Researcher: The target is a bacterial protein containing a DUF2283 domain, possibly just that domain. The site is a stretch of strands and neighbouring loops, mixing acidic and hydrophobic side chains, and the binder is a nanobody.

The target sequence is MKYYSEDDVLYVLIKPGEEAKSVEIEPGVTAELDRSGTIIGIEILDASKYLRKLIQEKLEPQLRRKVAS

The starting nanobody is QVQLVESGGGLVQPGRSLRLSCAASGYTSGTFSRAWYRQAPGKQRELVASIYLYRNPKYADSVKGRFTISRDNGKNTVYLQMNSLKPEDTAVYYCNVRYQDYWGQGTQVTVSS

Predicted structure:
């Protein structure tokens, strides 16, 4: 996992391989695929904003449930 | 086994233009995100411009409006159009396939009267 602070890009290596194609999963999130269609890498632009959004959507509800008990 | 060949550097007068080229070979599909970095003597290497497949390029503030990063239709060659060159732009310019940490040898750009 490599973060490029100069342009707020996160790259996640999933598996070594040669990229045969790429697919934009969502705006600014690109999956890199090998010839067999296996994900080998993920590029996340505006990564700080994206991760904040993920935390808010996935983790905050879980935290609220634990704090309320 | 990605191979990068940078070209287009030279000595030019202030206010003139140069176009740098970065041709990749040995990798027929894959990482299309490229970056241009530059390093002046005694200074740290700095990001100049980045290009992506699906989103707009990004530029350092010092070059915004003067430099344009682009790619050819085959996606193997990335260009840096450098307009209104200043002496401060003097540096060795490096093309980079960022996620594989592969760098070319660099091409010298010198802006001097």
């Amino acid at each position: 996992m490599k973060y490029y602070s100069e342009d707020d890009v996160l790259y996640v290596l999933i598996k070594p391989g040669e990229e045969a194609k790429s697919v934009e999963i969502e705006p600014g999130v690109t999956a890199e695929l090998d010839r067999s269609g296996t994900i080998i890498g993920i590029e996340i632009l505006d990564a700080s904003k994206y991760l904040r959004k993920l935390i808010q959507e996935k983790l905050e509800p879980q935290l609220r449930r634990k704090v309320a008990s | 086994q990605v191979q990068l060949v940078e070209s287009g550097g030279g000595l030019v007068q202030p206010g003139r233009s140069l176009r740098l080229s970065c041709a990749a070979s040995g990798y027929t599909s894959g990482t299309f995100s490229r970056a241009w970095y530059r390093q002046a003597p005694g200074k740290q290497r700095e990001l100049v411009a980045s290009i992506y497949l699906y989103r707009n390029p990004k530029y350092a503030d010092s070059v915004k409006g003067r430099f344009t990063i682009s790619r050819d239709n085959g996606k193997n060659t990335v260009y840096l159009q450098m307009n209104s060159l200043k002496p401060e732009d003097t540096a060795v310019y490096y093309c980079n396939v960022r996620y594989q940490d592969y760098w070319g040898q660099g091409t010298q750009v010198t802006v001097s009267s």

Modeller: The structures and binding effects are all predictions, so they may be mistaken. Numbering is sequential along each chain, with no antibody scheme. Each design is compared with the parent sequence, the best one so far.

Researcher: What happens with Tyr27 to Phe and Gly30 to Ala in the nanobody's CDR1?

Modeller: Predicted binding is about the same, so the parent sequence stays. Tyr27 rests against the target's Glu18 and Gly30 grazes its Glu19, while neither replacement holds a steady contact. These loop contacts seem to contribute little here.

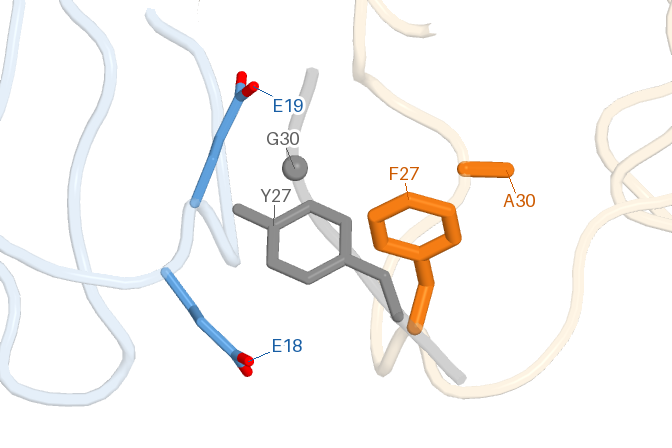
Tyr27 to Phe and Gly30 to Ala near Glu18 and Glu19, with old side chains gray, new ones orange and target residues blue. These views use one predicted model apiece and draw its polar contacts as dashes; the text goes by what most predictions agree on, which may be fewer bonds.

Researcher: And Asp101 to Tyr in CDR3?

Modeller: That gives weaker predicted binding and is dropped. Asp101 only brushes the target's Lys2, and with tyrosine the complex cannot be placed reliably. Losing a negative charge near the lysine may matter, but so faint a contact explains little.

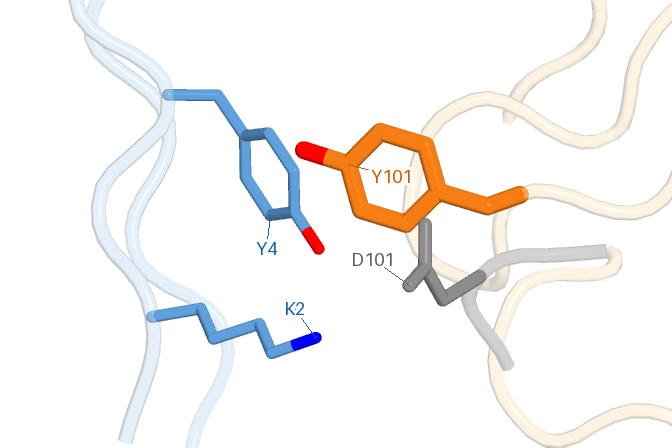
Asp101 to Tyr beside the target's Lys2 and Tyr4.

Researcher: How about Ser33 to Leu in CDR1 with Tyr52 to Ser in CDR2?

Modeller: Predicted binding weakens, and neither is kept. Ser33 hydrogen bonds to the target's Glu43, which a leucine side chain cannot do. Tyr52 hydrogen bonds to the target's Asp7 and covers Val9 and Leu45, a reach serine lacks. The new pose is uncertain, and either loss could be responsible.

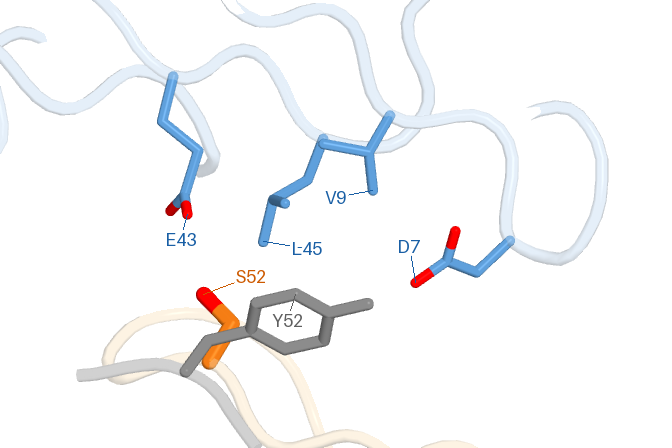
Tyr52 to Ser, overlaid on the parent pose, with the target's Asp7, Val9, Glu43 and Leu45.

Researcher: What about Ser29 to Phe in CDR1, with Asn96 to Met and Tyr99 to Ala in CDR3?

Modeller: Predicted binding is stronger, and this becomes the parent sequence. Met96 lies against the target's Tyr4, where asparagine had no steady contact. Position 29 trades a light touch on the target's Glu19 and Ala20 for one on Glu32. Ala99 merely grazes the target's Tyr11, giving up tyrosine's broad packing and hydrogen bond to Glu43.

The pose shifts, and the nanobody's Arg55 gains a salt bridge to the target's Asp46. Removing the large ring may let the nanobody settle differently, but no single mutation can take the credit.

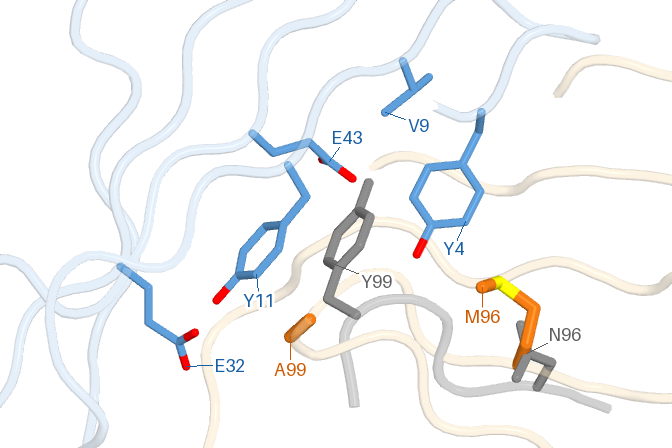
Tyr99 to Ala and Asn96 to Met with the target's Tyr4, Val9, Tyr11, Glu32 and Glu43.

Researcher: What do Arg55 to Leu in CDR2 and Arg98 to Ile in CDR3 do?

Modeller: They leave predicted binding much weaker and are discarded. Arg55 pairs with the target's Asp46 and lies on Leu45, while Arg98 pairs with its Asp7 and lies on Tyr4. No dependable pose emerges, plausibly because hydrophobic replacements cannot form those salt bridges.

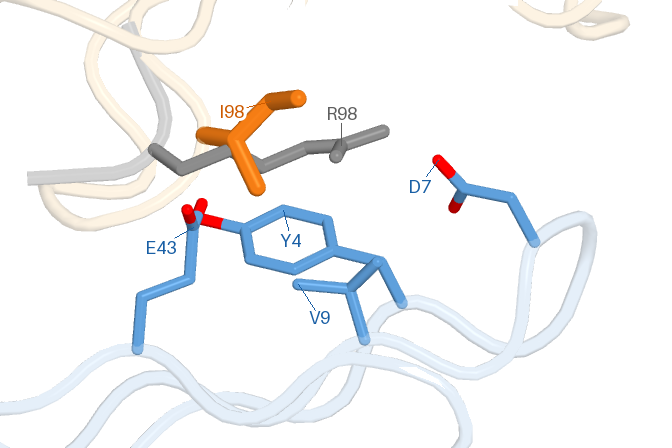
Arg98 to Ile, overlaid on the parent pose, near the target's Tyr4, Asp7, Val9 and Glu43.

Researcher: And Asp101 to Tyr on this parent sequence?

Modeller: Much weaker predicted binding, so aspartate stays. Asp101 now forms a salt bridge with the target's Lys2 and a hydrogen bond with its Tyr4. The tyrosine design has no trustworthy pose, suggesting that this arrangement relies on the acid.

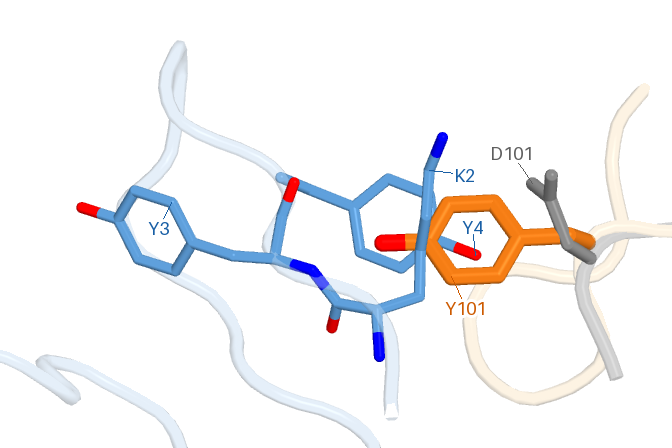
Asp101 to Tyr, overlaid on the parent pose, beside the target's Lys2, Tyr3 and Tyr4.

Researcher: What about Asp101 to Glu?

Modeller: Predicted binding is essentially unchanged, and the parent sequence stands. The longer acid keeps both interactions with the target's Lys2 and Tyr4. The nanobody's Gln100 and Tyr102 gain hydrogen bonds to the target's Glu19, and its Lys58 loses one to Glu6. Charge seems to matter more than length here.

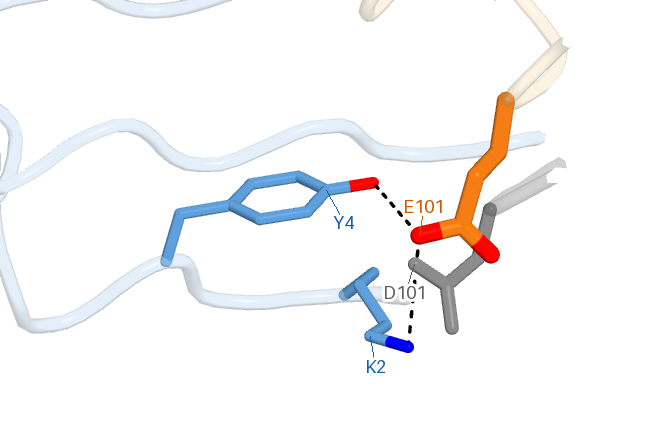
Asp101 to Glu with the target's Lys2 and Tyr4.

Researcher: How does the design with Ser33 to Asn, Ala99 to Asn and Gln100 to Glu fare?

Modeller: Its predicted binding is weaker, so it is set aside. Asn33 keeps a hydrogen bond to the target's Glu43 but loses serine's additional backbone one. Asn99 gains contacts with the target's Tyr4 and Tyr11, while Glu100 loses glutamine's contact with Leu13. The pose shifts, and the nanobody's Phe32 leaves the target's Thr30 and Glu43. Extra negative charge may also suit this acidic surface poorly.

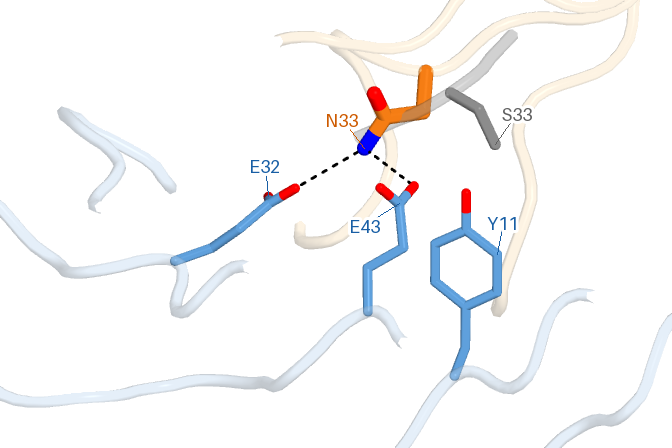
Ser33 to Asn near the target's Tyr11, Glu32 and Glu43.

Researcher: And Tyr52 to Leu, Arg55 to Asn and Arg98 to Tyr?

Modeller: Predicted binding becomes far weaker, and none is retained. The parent side chains hold the target's Asp7 and Asp46 through a hydrogen bond and salt bridges. Leucine has no hydroxyl and the other replacements have no charge, which may be why no convincing pose appears.

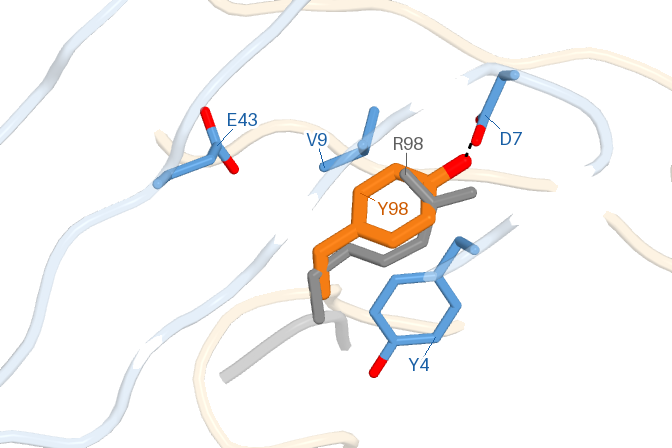
Arg98 to Tyr with the target's Tyr4, Asp7, Val9 and Glu43.

Researcher: What does Ser50 to Lys do in CDR2?

Modeller: It makes predicted binding much weaker, so serine remains. Ser50 hydrogen bonds to the target's Asp7, and the lysine design has no reliable pose. Although its charge complements aspartate, lysine is probably too long for a spot shared with the nanobody's Tyr52 and Arg98.

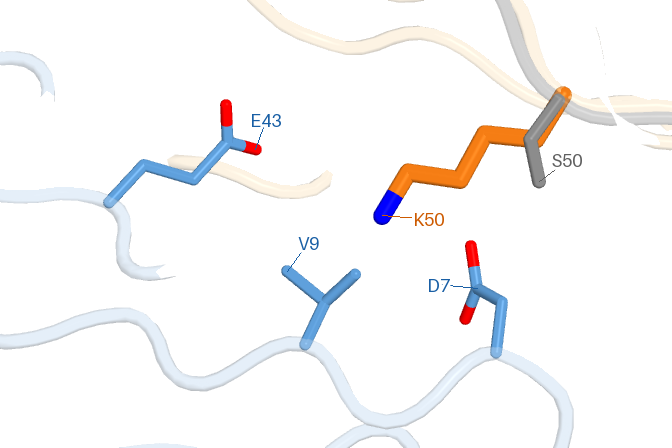
Ser50 to Lys, overlaid on the parent pose, near the target's Asp7, Val9 and Glu43.

Researcher: And Thr28 to Asp in CDR1?

Modeller: There is no real change in predicted binding, and the parent sequence is kept. Threonine skims the target's Glu19 and Ala20, and aspartate makes no lasting contact, as fits a peripheral position.

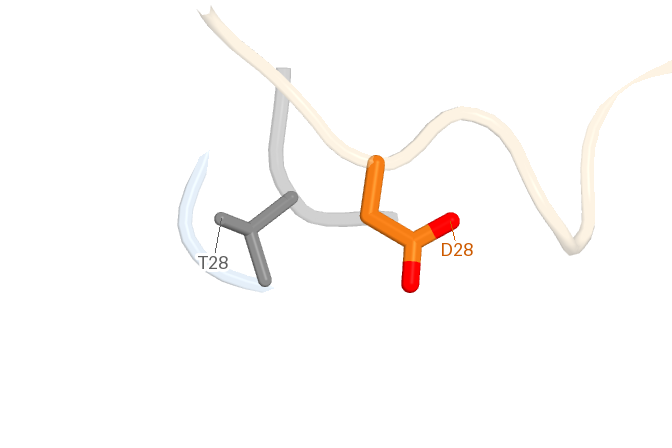
Thr28 to Asp, with the old nanobody overlaid on the new pose and no target residue close enough to draw.

Researcher: What about Tyr27 to Asn with Tyr52 to Glu?

Modeller: Predicted binding is far weaker, and both are dropped. Tyr27 has no steady contact in this parent sequence, but Tyr52 bonds to the target's Asp7 and covers Leu45. The pose becomes uncertain. Glutamate being repelled by Asp7 is a likely cause, though it is not tested alone.

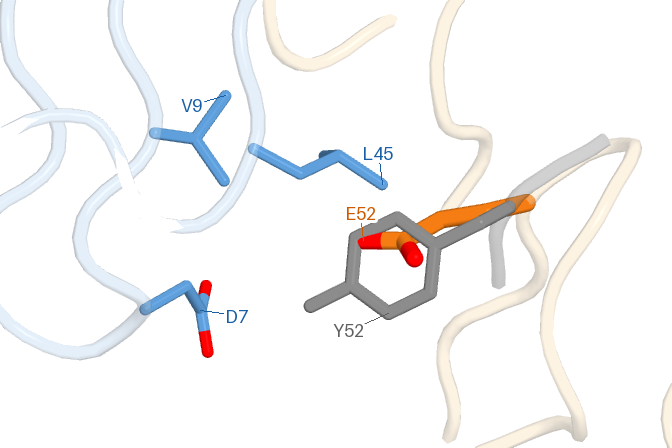
Tyr52 to Glu beside the target's Asp7, Val9 and Leu45.

Researcher: How about Thr28 to His, Ser33 to Asn and Gln100 to Ile?

Modeller: Predicted binding holds about level, so the parent sequence stays. His28 only brushes the target, Asn33 again loses the backbone hydrogen bond to its Glu43, and Ile100 loses the contact with its Leu13. As the pose shifts, the nanobody's Phe29 settles against the target's Leu13 and Gly41, while its Asp101 loses the bond to Tyr4. Gains and losses appear to cancel.

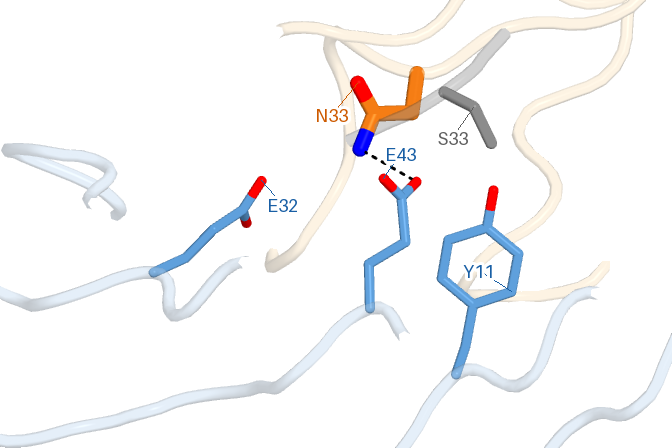
Ser33 to Asn with the target's Tyr11, Glu32 and Glu43.

Researcher: What happens with Phe32 to Asn in CDR1?

Modeller: Stronger predicted binding makes this the new parent sequence. Phenylalanine lies against the target's Tyr11, Thr30, Glu32 and Glu43, a largely polar patch. Asparagine instead hydrogen bonds to its Ser22 and Glu43, and the nanobody's Arg98 gains contact with the target's Val9. A small amide probably suits these groups better than a ring that covers them without hydrogen bonding.

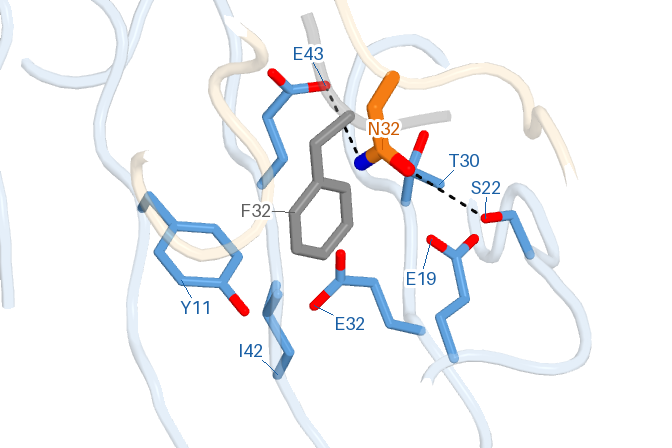
Phe32 to Asn among target residues including Tyr11, Ser22, Thr30, Glu32 and Glu43.

Researcher: And Thr31 to Ser and Arg34 to Met in CDR1, with Asp101 to Tyr?

Modeller: Predicted binding turns much weaker, and the design is discarded. Thr31 just grazes the target's Ser22 and Thr30, and Arg34 has no steady contact. The pose is unreliable, and losing Asp101's salt bridge to the target's Lys2 is the clearest suspect.

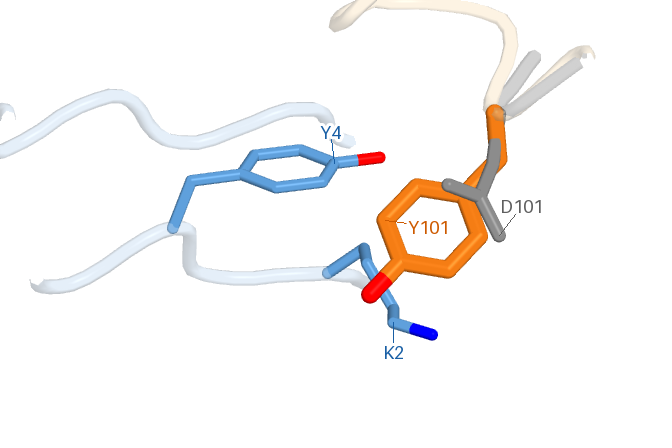
Asp101 to Tyr, overlaid on the parent pose, near the target's Lys2 and Tyr4.

Researcher: What about Tyr54 to Asn in CDR2, with Asp101 to Tyr?

Modeller: Predicted binding is much stronger, and both pass into the parent sequence. Tyr54 only rests on the target's Glu24, whereas Asn54 also hydrogen bonds to it. Tyr101 gives up the salt bridge and hydrogen bond but lies against the target's Lys2 and Tyr4. The pose shifts, bringing the nanobody's Phe29 onto the target's Tyr11 and Val12, and Tyr27 into a hydrogen bond between its backbone and that of the target's Glu19.

Researcher: Why would Tyr101 behave differently now?

Modeller: Perhaps the smaller residue at 54 permits a pose that accommodates it. Asn54 is not tested alone, so the gain belongs to the pair on this sequence.

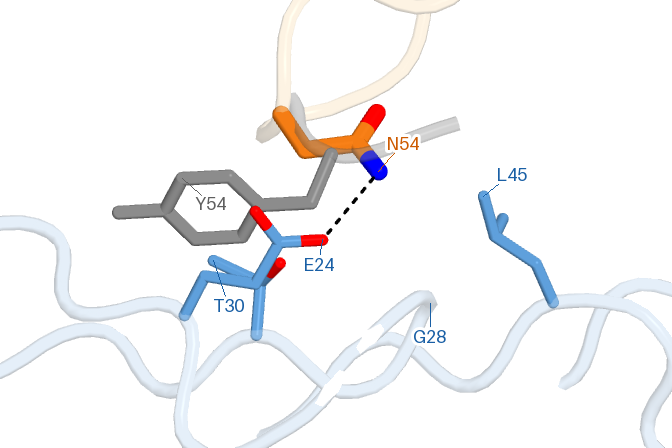
Tyr54 to Asn, with the old nanobody overlaid on the new pose, near the target's Glu24, Gly28, Thr30 and Leu45.

Researcher: What do Ser33 to Asn, Gln100 to Glu and Tyr101 to Asp give?

Modeller: Far weaker predicted binding, so none is adopted. Ser33 hydrogen bonds to the target's Tyr11 and Glu43, but asparagine keeps only the Tyr11 bond. Position 100 makes faint contacts either way. Asp101 touches the target's Lys2 without regaining the salt bridge and loses the packing against Tyr4, while the nanobody's Ser50 loses its bond to Asp7. The acid's earlier value apparently depends on the pose.

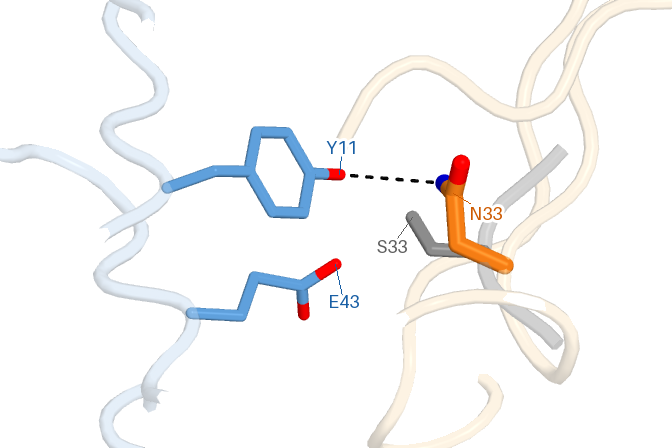
Ser33 to Asn beside the target's Tyr11 and Glu43.

Researcher: And Tyr27 to Ile with Phe29 to Trp?

Modeller: Predicted binding is much weaker, and the parent sequence stands. Ile27 loses the backbone bond to the target's Glu19. Phe29 nestles among the target's Tyr11, Val12, Leu13, Glu32, Ile40, Gly41 and Ile42, while tryptophan reaches only Tyr11 and Leu13. The larger ring may not fit this mostly hydrophobic hollow, though either mutation could contribute.

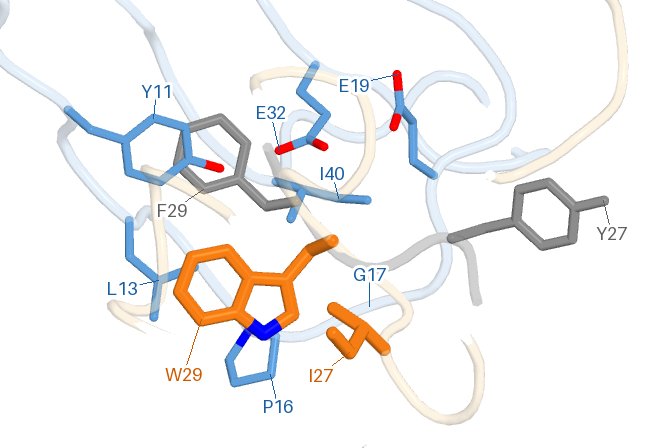
Phe29 to Trp and Tyr27 to Ile near target residues including Tyr11, Leu13, Glu19, Glu32 and Ile40.

Researcher: How about Tyr52 to Ile, Asn54 to Lys and Arg98 to Ile?

Modeller: These make predicted binding far weaker and are not kept. The isoleucines cannot reproduce the hydrogen bond and salt bridge to the target's Asp7, and lysine replaces the compact amide bonded to its Glu24. Without a dependable pose, the effects cannot be separated.

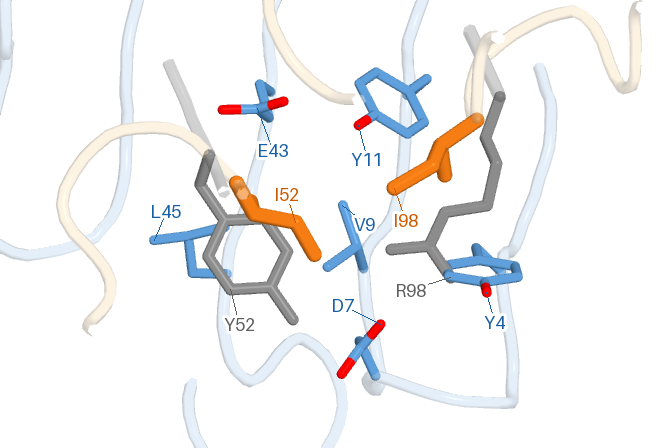
Tyr52 to Ile and Arg98 to Ile with the target's Tyr4, Asp7, Val9, Tyr11, Glu43 and Leu45.

Researcher: Which design is best overall?

Modeller: The one carrying Ser29 to Phe, Phe32 to Asn, Tyr54 to Asn, Asn96 to Met, Tyr99 to Ala and Asp101 to Tyr. Its predicted binding is much stronger than the starting nanobody's, and its interface is modelled with confidence.

Its sequence is QVQLVESGGGLVQPGRSLRLSCAASGYTFGTNSRAWYRQAPGKQRELVASIYLNRNPKYADSVKGRFTISRDNGKNTVYLQMNSLKPEDTAVYYCMVRAQYYWGQGTQVTVSS

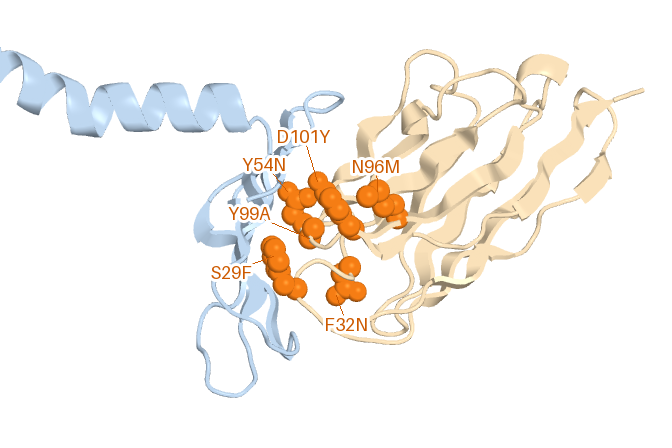
The final complex, with the target pale blue, the nanobody pale orange and side chains that differ from the start as orange spheres.

Researcher: So what does this target want from a binder?

Modeller: The predictions favor surrounding the target's Asp7 with a small hydroxyl at nanobody position 50, tyrosine at 52 and arginine at 98, the last two also covering the target's Val9, Leu45 and Tyr4. They favor phenylalanine at 29 for the hollow around the target's Tyr11 and Leu13, and small polar side chains at 32, 33 and 54 for the region around its Glu43 and Glu24. Position 101 depends on context, suiting an acid in the earlier pose and tyrosine alongside Asn54.

They argue against a long side chain at 50 and, from combined mutations only, against a larger ring at 29, an acid at 52 or 100, or removing the groups that bond to the target's Asp7.